Mutating a minibinder against a Natranaerobius Spo0A homolog

The target is the stage 0 sporulation protein A homolog from Natranaerobius, possibly a single domain of it.

Target sequence: MKGRILVVDDQAGIRMLIKEVLELESHQVETVSTGEDFFNLLKQDDYDFMIVDLLLPGYAGSELLTELNKYASLSKAMVISGIGCPETREKVKKQGVADYMEKPFDLQTLKEKVQRSLEQITA

Starting binder, 72 residues: SIKEEIEILKKMQKIIWALLKALSELLEEAEEKGSDEDAEEFIRKLLVFLAKAYIKIEEALEKLEEEKEEEQ

A model of the two together, with the target as the first chain:
Amino acid sequence: MKGRILVVDDQAGIRMLIKEVLELESHQVETVSTGEDFFNLLKQDDYDFMIVDLLLPGYAGSELLTELNKYASLSKAMVISGIGCPETREKVKKQGVADYMEKPFDLQTLKEKVQRSLEQITA
Amino acid sequence: SIKEEIEILKKMQKIIWALLKALSELLEEAEEKGSDEDAEEFIRKLLVFLAKAYIKIEEALEKLEEEKEEEQ
Repeated sequence: MKGRILVVDDQAGIRMLIKEVLELESHQVETVSTGEDFFNLLKQDDYDFMIVDLLLPGYAGSELLTELNKYASLSKAMVISGIGCPETREKVKKQGVADYMEKPFDLQTLKEKVQRSLEQITA
Repeated sequence: SIKEEIEILKKMQKIIWALLKALSELLEEAEEKGSDEDAEEFIRKLLVFLAKAYIKIEEALEKLEEEKEEEQ
């Protein structure tokens, strides 16, 4: 199943890695580096799935998810957590996100989690 | 040996991951300082190349781990 995916991560190399991997799976992937650009795109367009970095400058951990939930269901989002993120997997999942993944991450796991989440959204 | 090949590829992935992070930081610094657009584009091309290399190594690891299991 192919989807339209929005990714926000401030690390350009990680954004490019995610984009390259998911485009090989024929998903339509857009990436942004800031929360401002992320929310501006959400206001203008519909996305099937979102991949969100919790260590985004200007947001305090789960604050980004609280804000995101004003525009889209968190069941359409997967969270990526980096080294030094204070939020736990359990706390983040309690907010209703589709999935959670830690950096550095396995690419096969990334592909599988995205595909599974898209299948559940469209079922 | 298959074990040695797997360990080498995993080490290469760790190195590439570290480079992706370092070049991301370098690109951010260059953009903030209003650096030469050609230099910034070169860094972006390096990031794409490294991302593709990371993917190729992952594919190779997947095949080698499959082969290791078949020998058991």

The target's site combines helical residues Ala12, Gly13, Ile14, Met16, Leu17, Glu20, Val21, Leu107 and Gln108 with loop residues Asp10, Gln11 and Lys103 through Asp106. Two binder helices face it.

All structures and binding effects here are computed, not measured. Every mutation is in the binder, and each mutant is compared with the reference, the best design so far.

1. Problem: Binder Leu47 rests on target Ala12, Gly13 and Met16, and Lys52 on target Glu20. Is p.Leu47Gln with p.Lys52His worth making? Solution: Probably not; binding is predicted to fall sharply. The mutant cannot be placed reliably. Losing a nonpolar contact, a favorable charge, or both may be responsible.

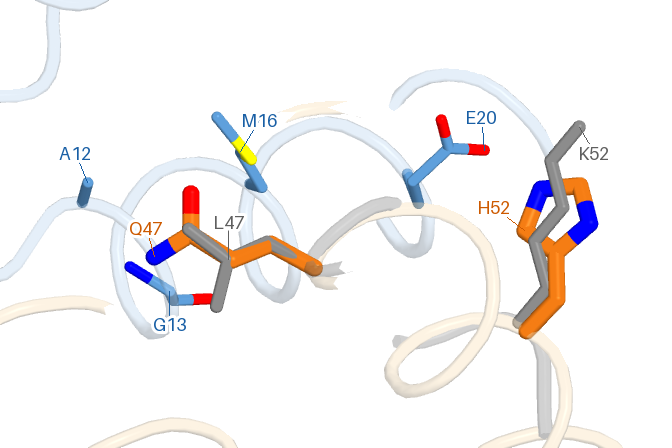
p.Leu47Gln and p.Lys52His overlaid on the earlier pose near target Ala12, Gly13, Met16 and Glu20, with old side chains gray, new ones orange and target residues blue. Throughout, dashed lines are the polar contacts of just the one model drawn; only those that persist from model to model count as bonds in the text.

2. Problem: Leu47 covers that same patch, while binder Glu62 grazes target Gln108. What should p.Leu47Asn with p.Glu62Gln do? Solution: The pair is expected to diminish binding greatly, and its pose is uncertain. Both polar replacements of Leu47 accompany large losses, suggesting a need for a hydrophobic residue, though neither is tested alone.

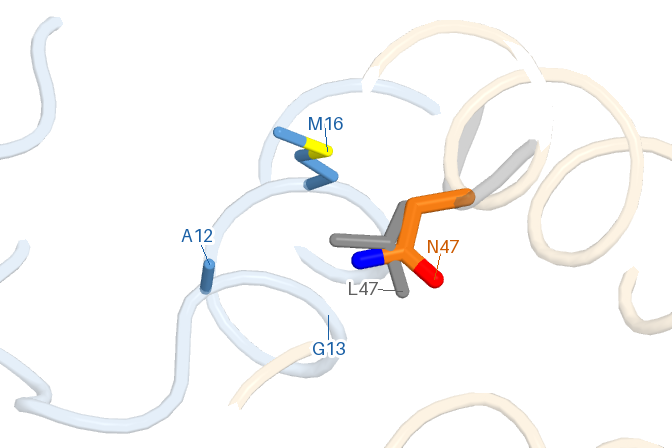
p.Leu47Asn overlaid on the earlier pose near target Ala12, Gly13 and Met16.

3. Problem: Binder Leu27 brushes target Ala12, and Ile55 nestles against target Leu17, Glu20, Val21 and Leu24. Keep, cut or indifferent on p.Leu27Lys with p.Ile55Thr? Solution: Cut; predicted binding worsens. No dependable pose emerges. Smaller, more polar threonine may cover this largely greasy patch poorly, but the lysine could contribute.

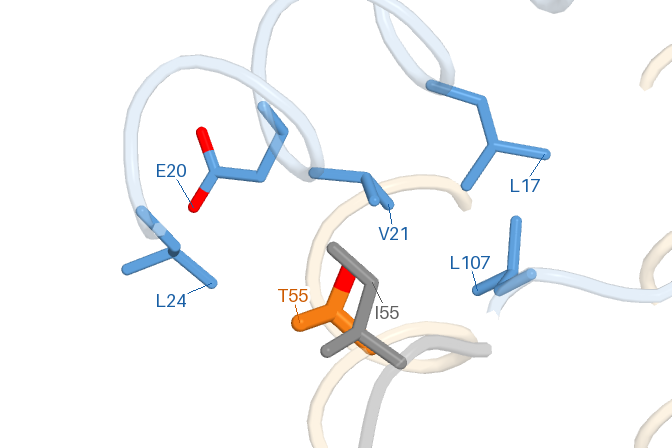
p.Ile55Thr with target Leu17, Glu20, Val21, Leu24 and Leu107.

4. Problem: Binder Leu20 lies over target Gly13, and Tyr54 against target Leu17 and Leu107. Would binding stay the same with p.Leu20Pro and p.Tyr54Phe? Solution: No, it is predicted to drop steeply. The mutant's position is unresolved. Proline likely disrupts the first helix, obscuring any effect of removing the tyrosine hydroxyl.

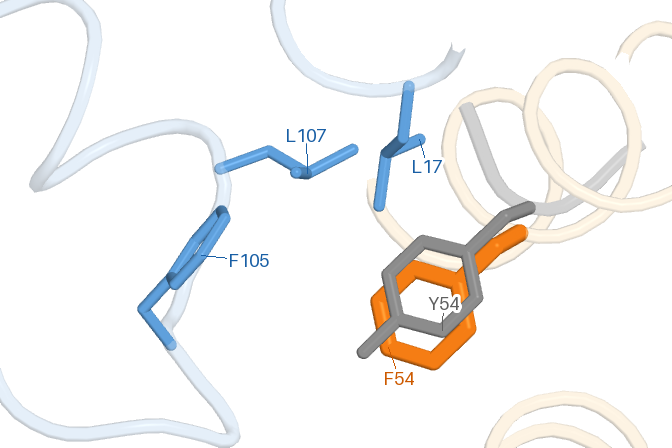
p.Tyr54Phe overlaid on the earlier pose near target Leu17, Phe105 and Leu107.

5. Problem: Binder Ser24 touches target Gln11 and hydrogen-bonds to the backbone of Ala12 and Gly13. Binder Glu58 contacts target Leu107, near the like-charged Asp106. Any benefit from p.Ser24Lys with p.Glu58His? Solution: None; the pair is a large predicted liability. The pose is unreliable. Lysine probably cannot fit where serine meets the backbone, although histidine may share the blame.

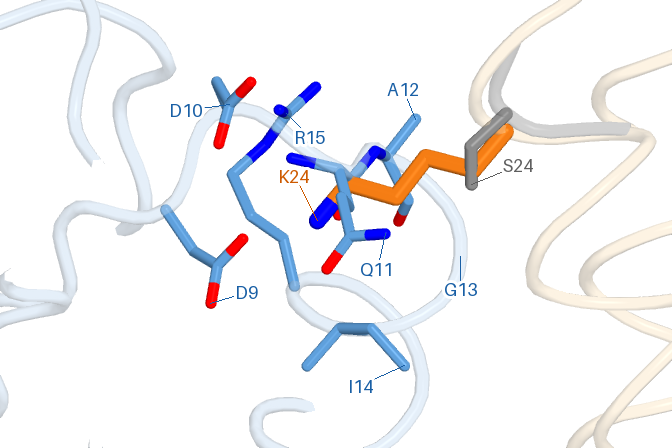
p.Ser24Lys overlaid on the earlier pose near target Gln11, Ala12 and Gly13.

6. Problem: Binder Trp17 spans target Ile14, Leu17, Lys103, Pro104 and Phe105. Is the p.Trp17Ser mutant worse than the reference? Solution: Yes, far worse in predicted binding. No trustworthy placement is found. This lone mutation suggests that the broad indole ring is an anchor that little serine cannot replace.

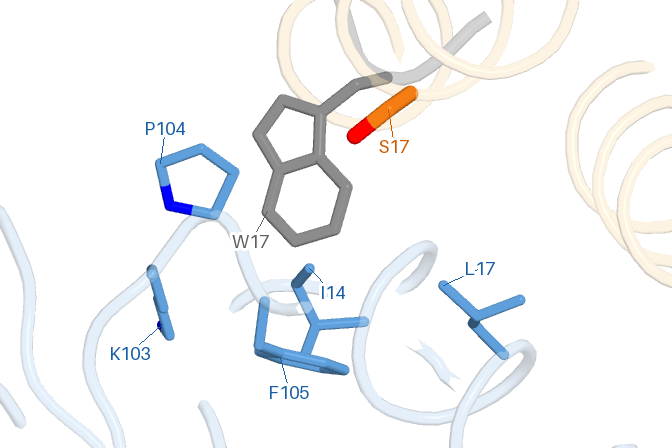
p.Trp17Ser with target Ile14, Leu17, Lys103, Pro104 and Phe105.

7. Problem: Binder Glu58 sits against target Leu107, close to the negative Asp106. Is p.Glu58Asp worthwhile? Solution: Probably, yes; a gain in binding is predicted, and this becomes the reference. Asp58 retains both neighbors, and it and binder Glu62 now hydrogen-bond to target Gln108. Since the charge is unchanged, the shorter reach probably positions the carboxylate better.

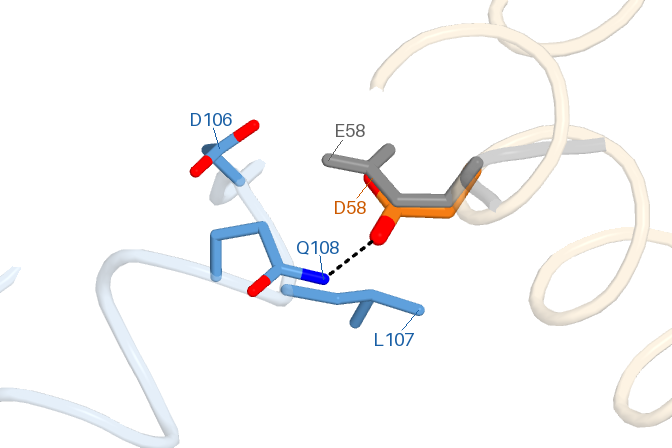
p.Glu58Asp with target Asp106, Leu107 and Gln108.

8. Problem: Binder Ala51 touches target Leu17. What is the likely effect of p.Ala51Val? Solution: It is expected to enhance binding greatly, and is carried forward. Val51 reaches target Met16 and Glu20 as well as Leu17. Its extra methyl groups apparently fill spare room, outweighing the loss of Asp58's hydrogen bond to target Gln108.

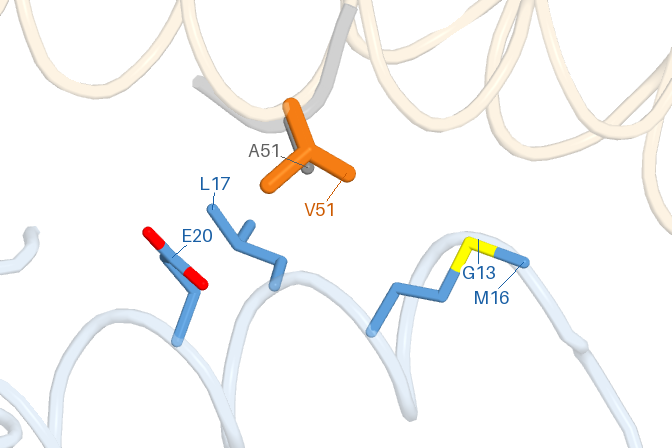
p.Ala51Val with target Gly13, Met16, Leu17 and Glu20.

9. Problem: Binder Glu28 is near the like-charged target Asp10, and Ile55 now contacts target Leu17, Glu20, Val21, Leu24 and Leu107. What is the call on p.Glu28Leu with p.Ile55Leu? Solution: Cut; modelled binding weakens. Leu28 only skims Asp10, and Leu55 retains just Leu17. Any relief of repulsion seems outweighed by poorer packing, suggesting that shape matters at position 55 as well as hydrophobicity.

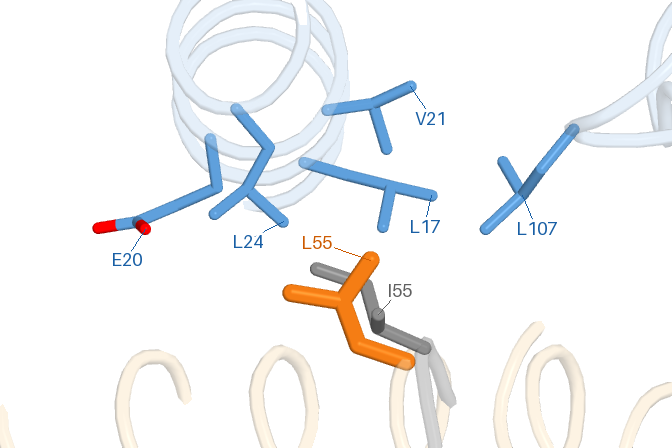
p.Ile55Leu with target Leu17, Glu20, Val21, Leu24 and Leu107.

10. Problem: Binder Asp58 contacts target Leu107 near Asp106, while Glu62 hydrogen-bonds to target Gln108. Would p.Asp58Asn with p.Glu62Tyr leave binding unchanged? Solution: Yes, it is predicted to stay about the same, so the reference stands. Asn58 keeps Leu107 and trades repulsion for a hydrogen bond to Asp106. Tyr62 leans on Gln108 without hydrogen-bonding. These changes may cancel.

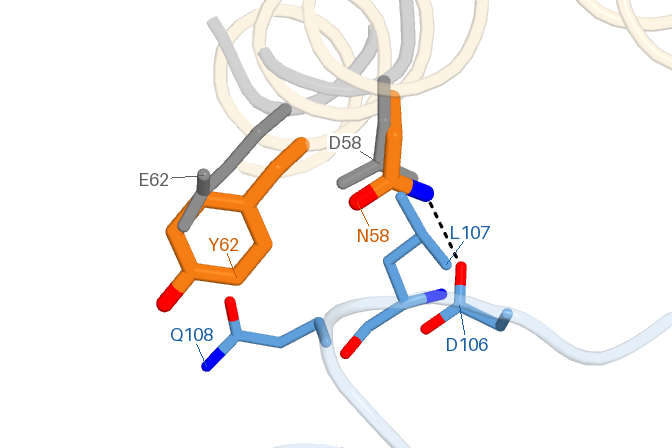
p.Asp58Asn and p.Glu62Tyr with target Asp106, Leu107 and Gln108.

11. Problem: Binder Gln13 has no lasting target contact, and Glu62 hydrogen-bonds to target Gln108. Does p.Gln13Arg with p.Glu62His offer anything? Solution: Yes, a predicted benefit, and both join the reference. Arg13 just reaches target Asp106, while His62 touches Gln108 without the hydrogen bond. A more positive binder surface near Asp106 may help, but neither mutation can take sole credit.

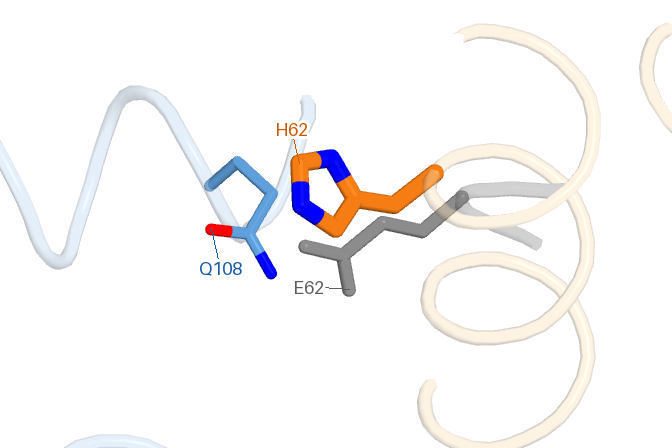
p.Glu62His with target Gln108.

12. Problem: Binder Leu27 brushes target Ala12. Asp58, still near target Asp106, now hydrogen-bonds to the backbone of Leu107. Does p.Leu27Phe with p.Asp58Met bind worse than the reference? Solution: Yes, much worse by prediction. Phe27 presses on Ala12, and binder Leu47 loses target Gly13. Met58 contacts Asp106 and Leu107 but forfeits the hydrogen bond. Both that loss and crowding by the ring are plausible causes.

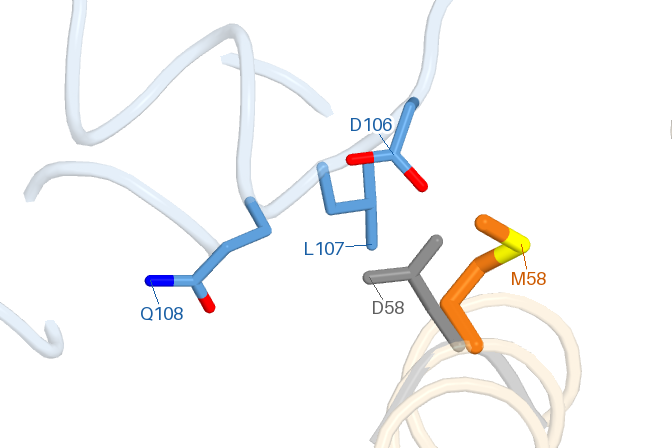
p.Asp58Met with target Asp106, Leu107 and Gln108.

13. Problem: Binder Lys21 grazes target Gln11, and Lys68 has no persistent partner on the target. Is p.Lys21Glu with p.Lys68Tyr worth it? Solution: Probably, yes; stronger binding is predicted, and both are retained. Glu21 hydrogen-bonds to Gln11, whose amide suits a carboxylate, while Tyr68 makes no steady contact. The new bond is the likelier explanation, though it is not isolated.

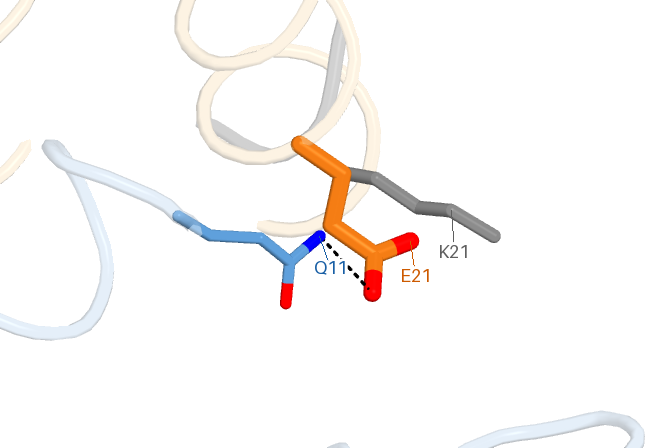
p.Lys21Glu with target Gln11.

14. Problem: Binder Tyr54 contacts target Leu17 and Leu107 and now hydrogen-bonds to the Phe105 backbone. Binder Asp58 bonds to the target's Leu107 backbone. What effect should p.Tyr54Phe with p.Asp58Met have? Solution: They are expected to diminish binding. Phe54 keeps both leucines, and Met58 touches Asp106 and Leu107, but the backbone bonds vanish. Packing alone apparently cannot replace them.

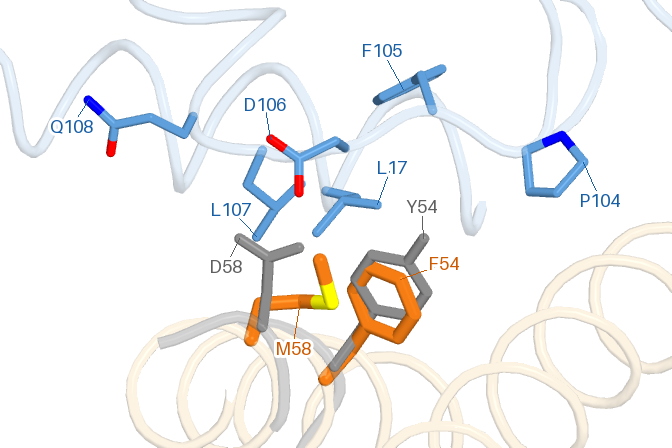
p.Tyr54Phe and p.Asp58Met with target Leu17, Phe105, Asp106 and Leu107.

15. Problem: Binder Ile8 makes no steady target contact. Keep, cut or indifferent on p.Ile8Ala? Solution: Indifferent; predicted binding is essentially flat, and the reference stays. Ala8 also lies away from the interface, probably explaining the tolerance.

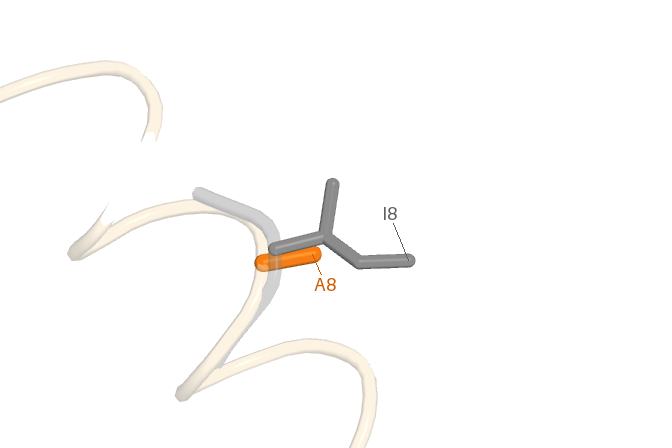
p.Ile8Ala, with no target residue close enough to draw.

16. Problem: Neither binder Glu40 nor Ile57 consistently touches the target. Would binding hold level with p.Glu40Ile and p.Ile57Leu? Solution: Yes, it is expected to remain about the same, and neither is adopted. The replacements also miss the target, so presumably have little to offer it.

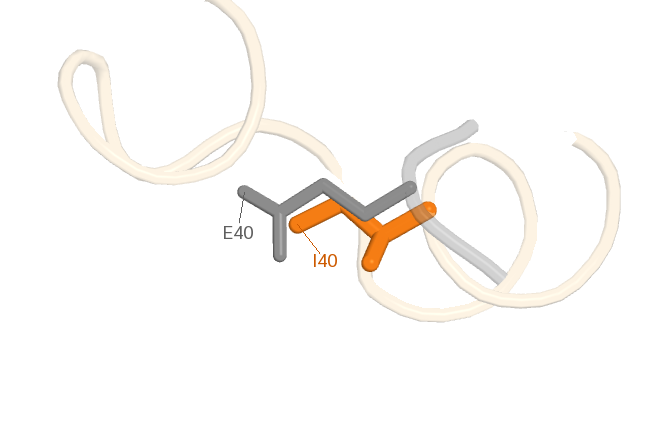
p.Glu40Ile, with no target residue close enough to draw.

The best design is mutant 13, carrying p.Gln13Arg, p.Lys21Glu, p.Ala51Val, p.Glu58Asp, p.Glu62His and p.Lys68Tyr. It is predicted to bind far better than the starting binder, with a confidently modelled interface.

Final sequence: SIKEEIEILKKMRKIIWALLEALSELLEEAEEKGSDEDAEEFIRKLLVFLVKAYIKIDEALHKLEEEYEEEQ

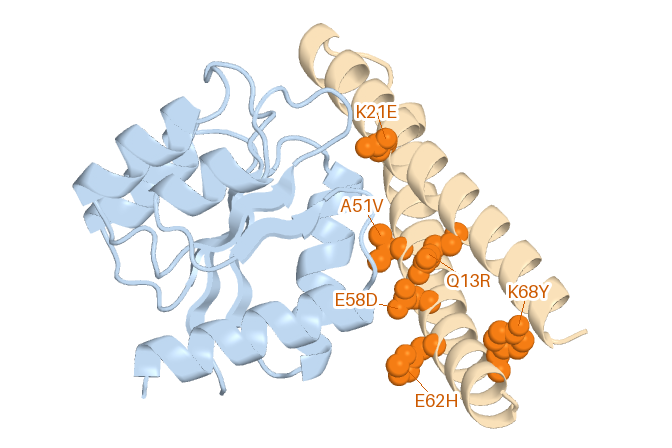
The whole final complex, with the target pale blue, the binder pale orange and side chains that differ from the start as orange spheres.

The predictions favor a closely fitted hydrophobic center around target Leu17. Single mutations give the clearest support, to a large aromatic at binder position 17 and valine over alanine at 51. Paired mutations suggest keeping leucine at 47, against target Gly13 and Met16, and isoleucine at 55, reaching target Val21 and Leu107.

Around that center, they favor polar groups of suitable reach. Binder Ser24, Tyr54 and Asp58 bond to the target backbone at Ala12 and Gly13, Phe105 and Leu107, respectively, and Glu21 bonds to target Gln11. Position 58 seems to suit a short polar side chain, even a negative one near target Asp106. Binder Arg13 and His62 are favored as a pair.

The predictions argue against shrinking Trp17 and, less directly, against polar residues at 47 or 55, leucine at 55, proline at 20, bulk at 24, lysine or phenylalanine at 27, and giving up the backbone hydrogen bonds of Tyr54 and Asp58.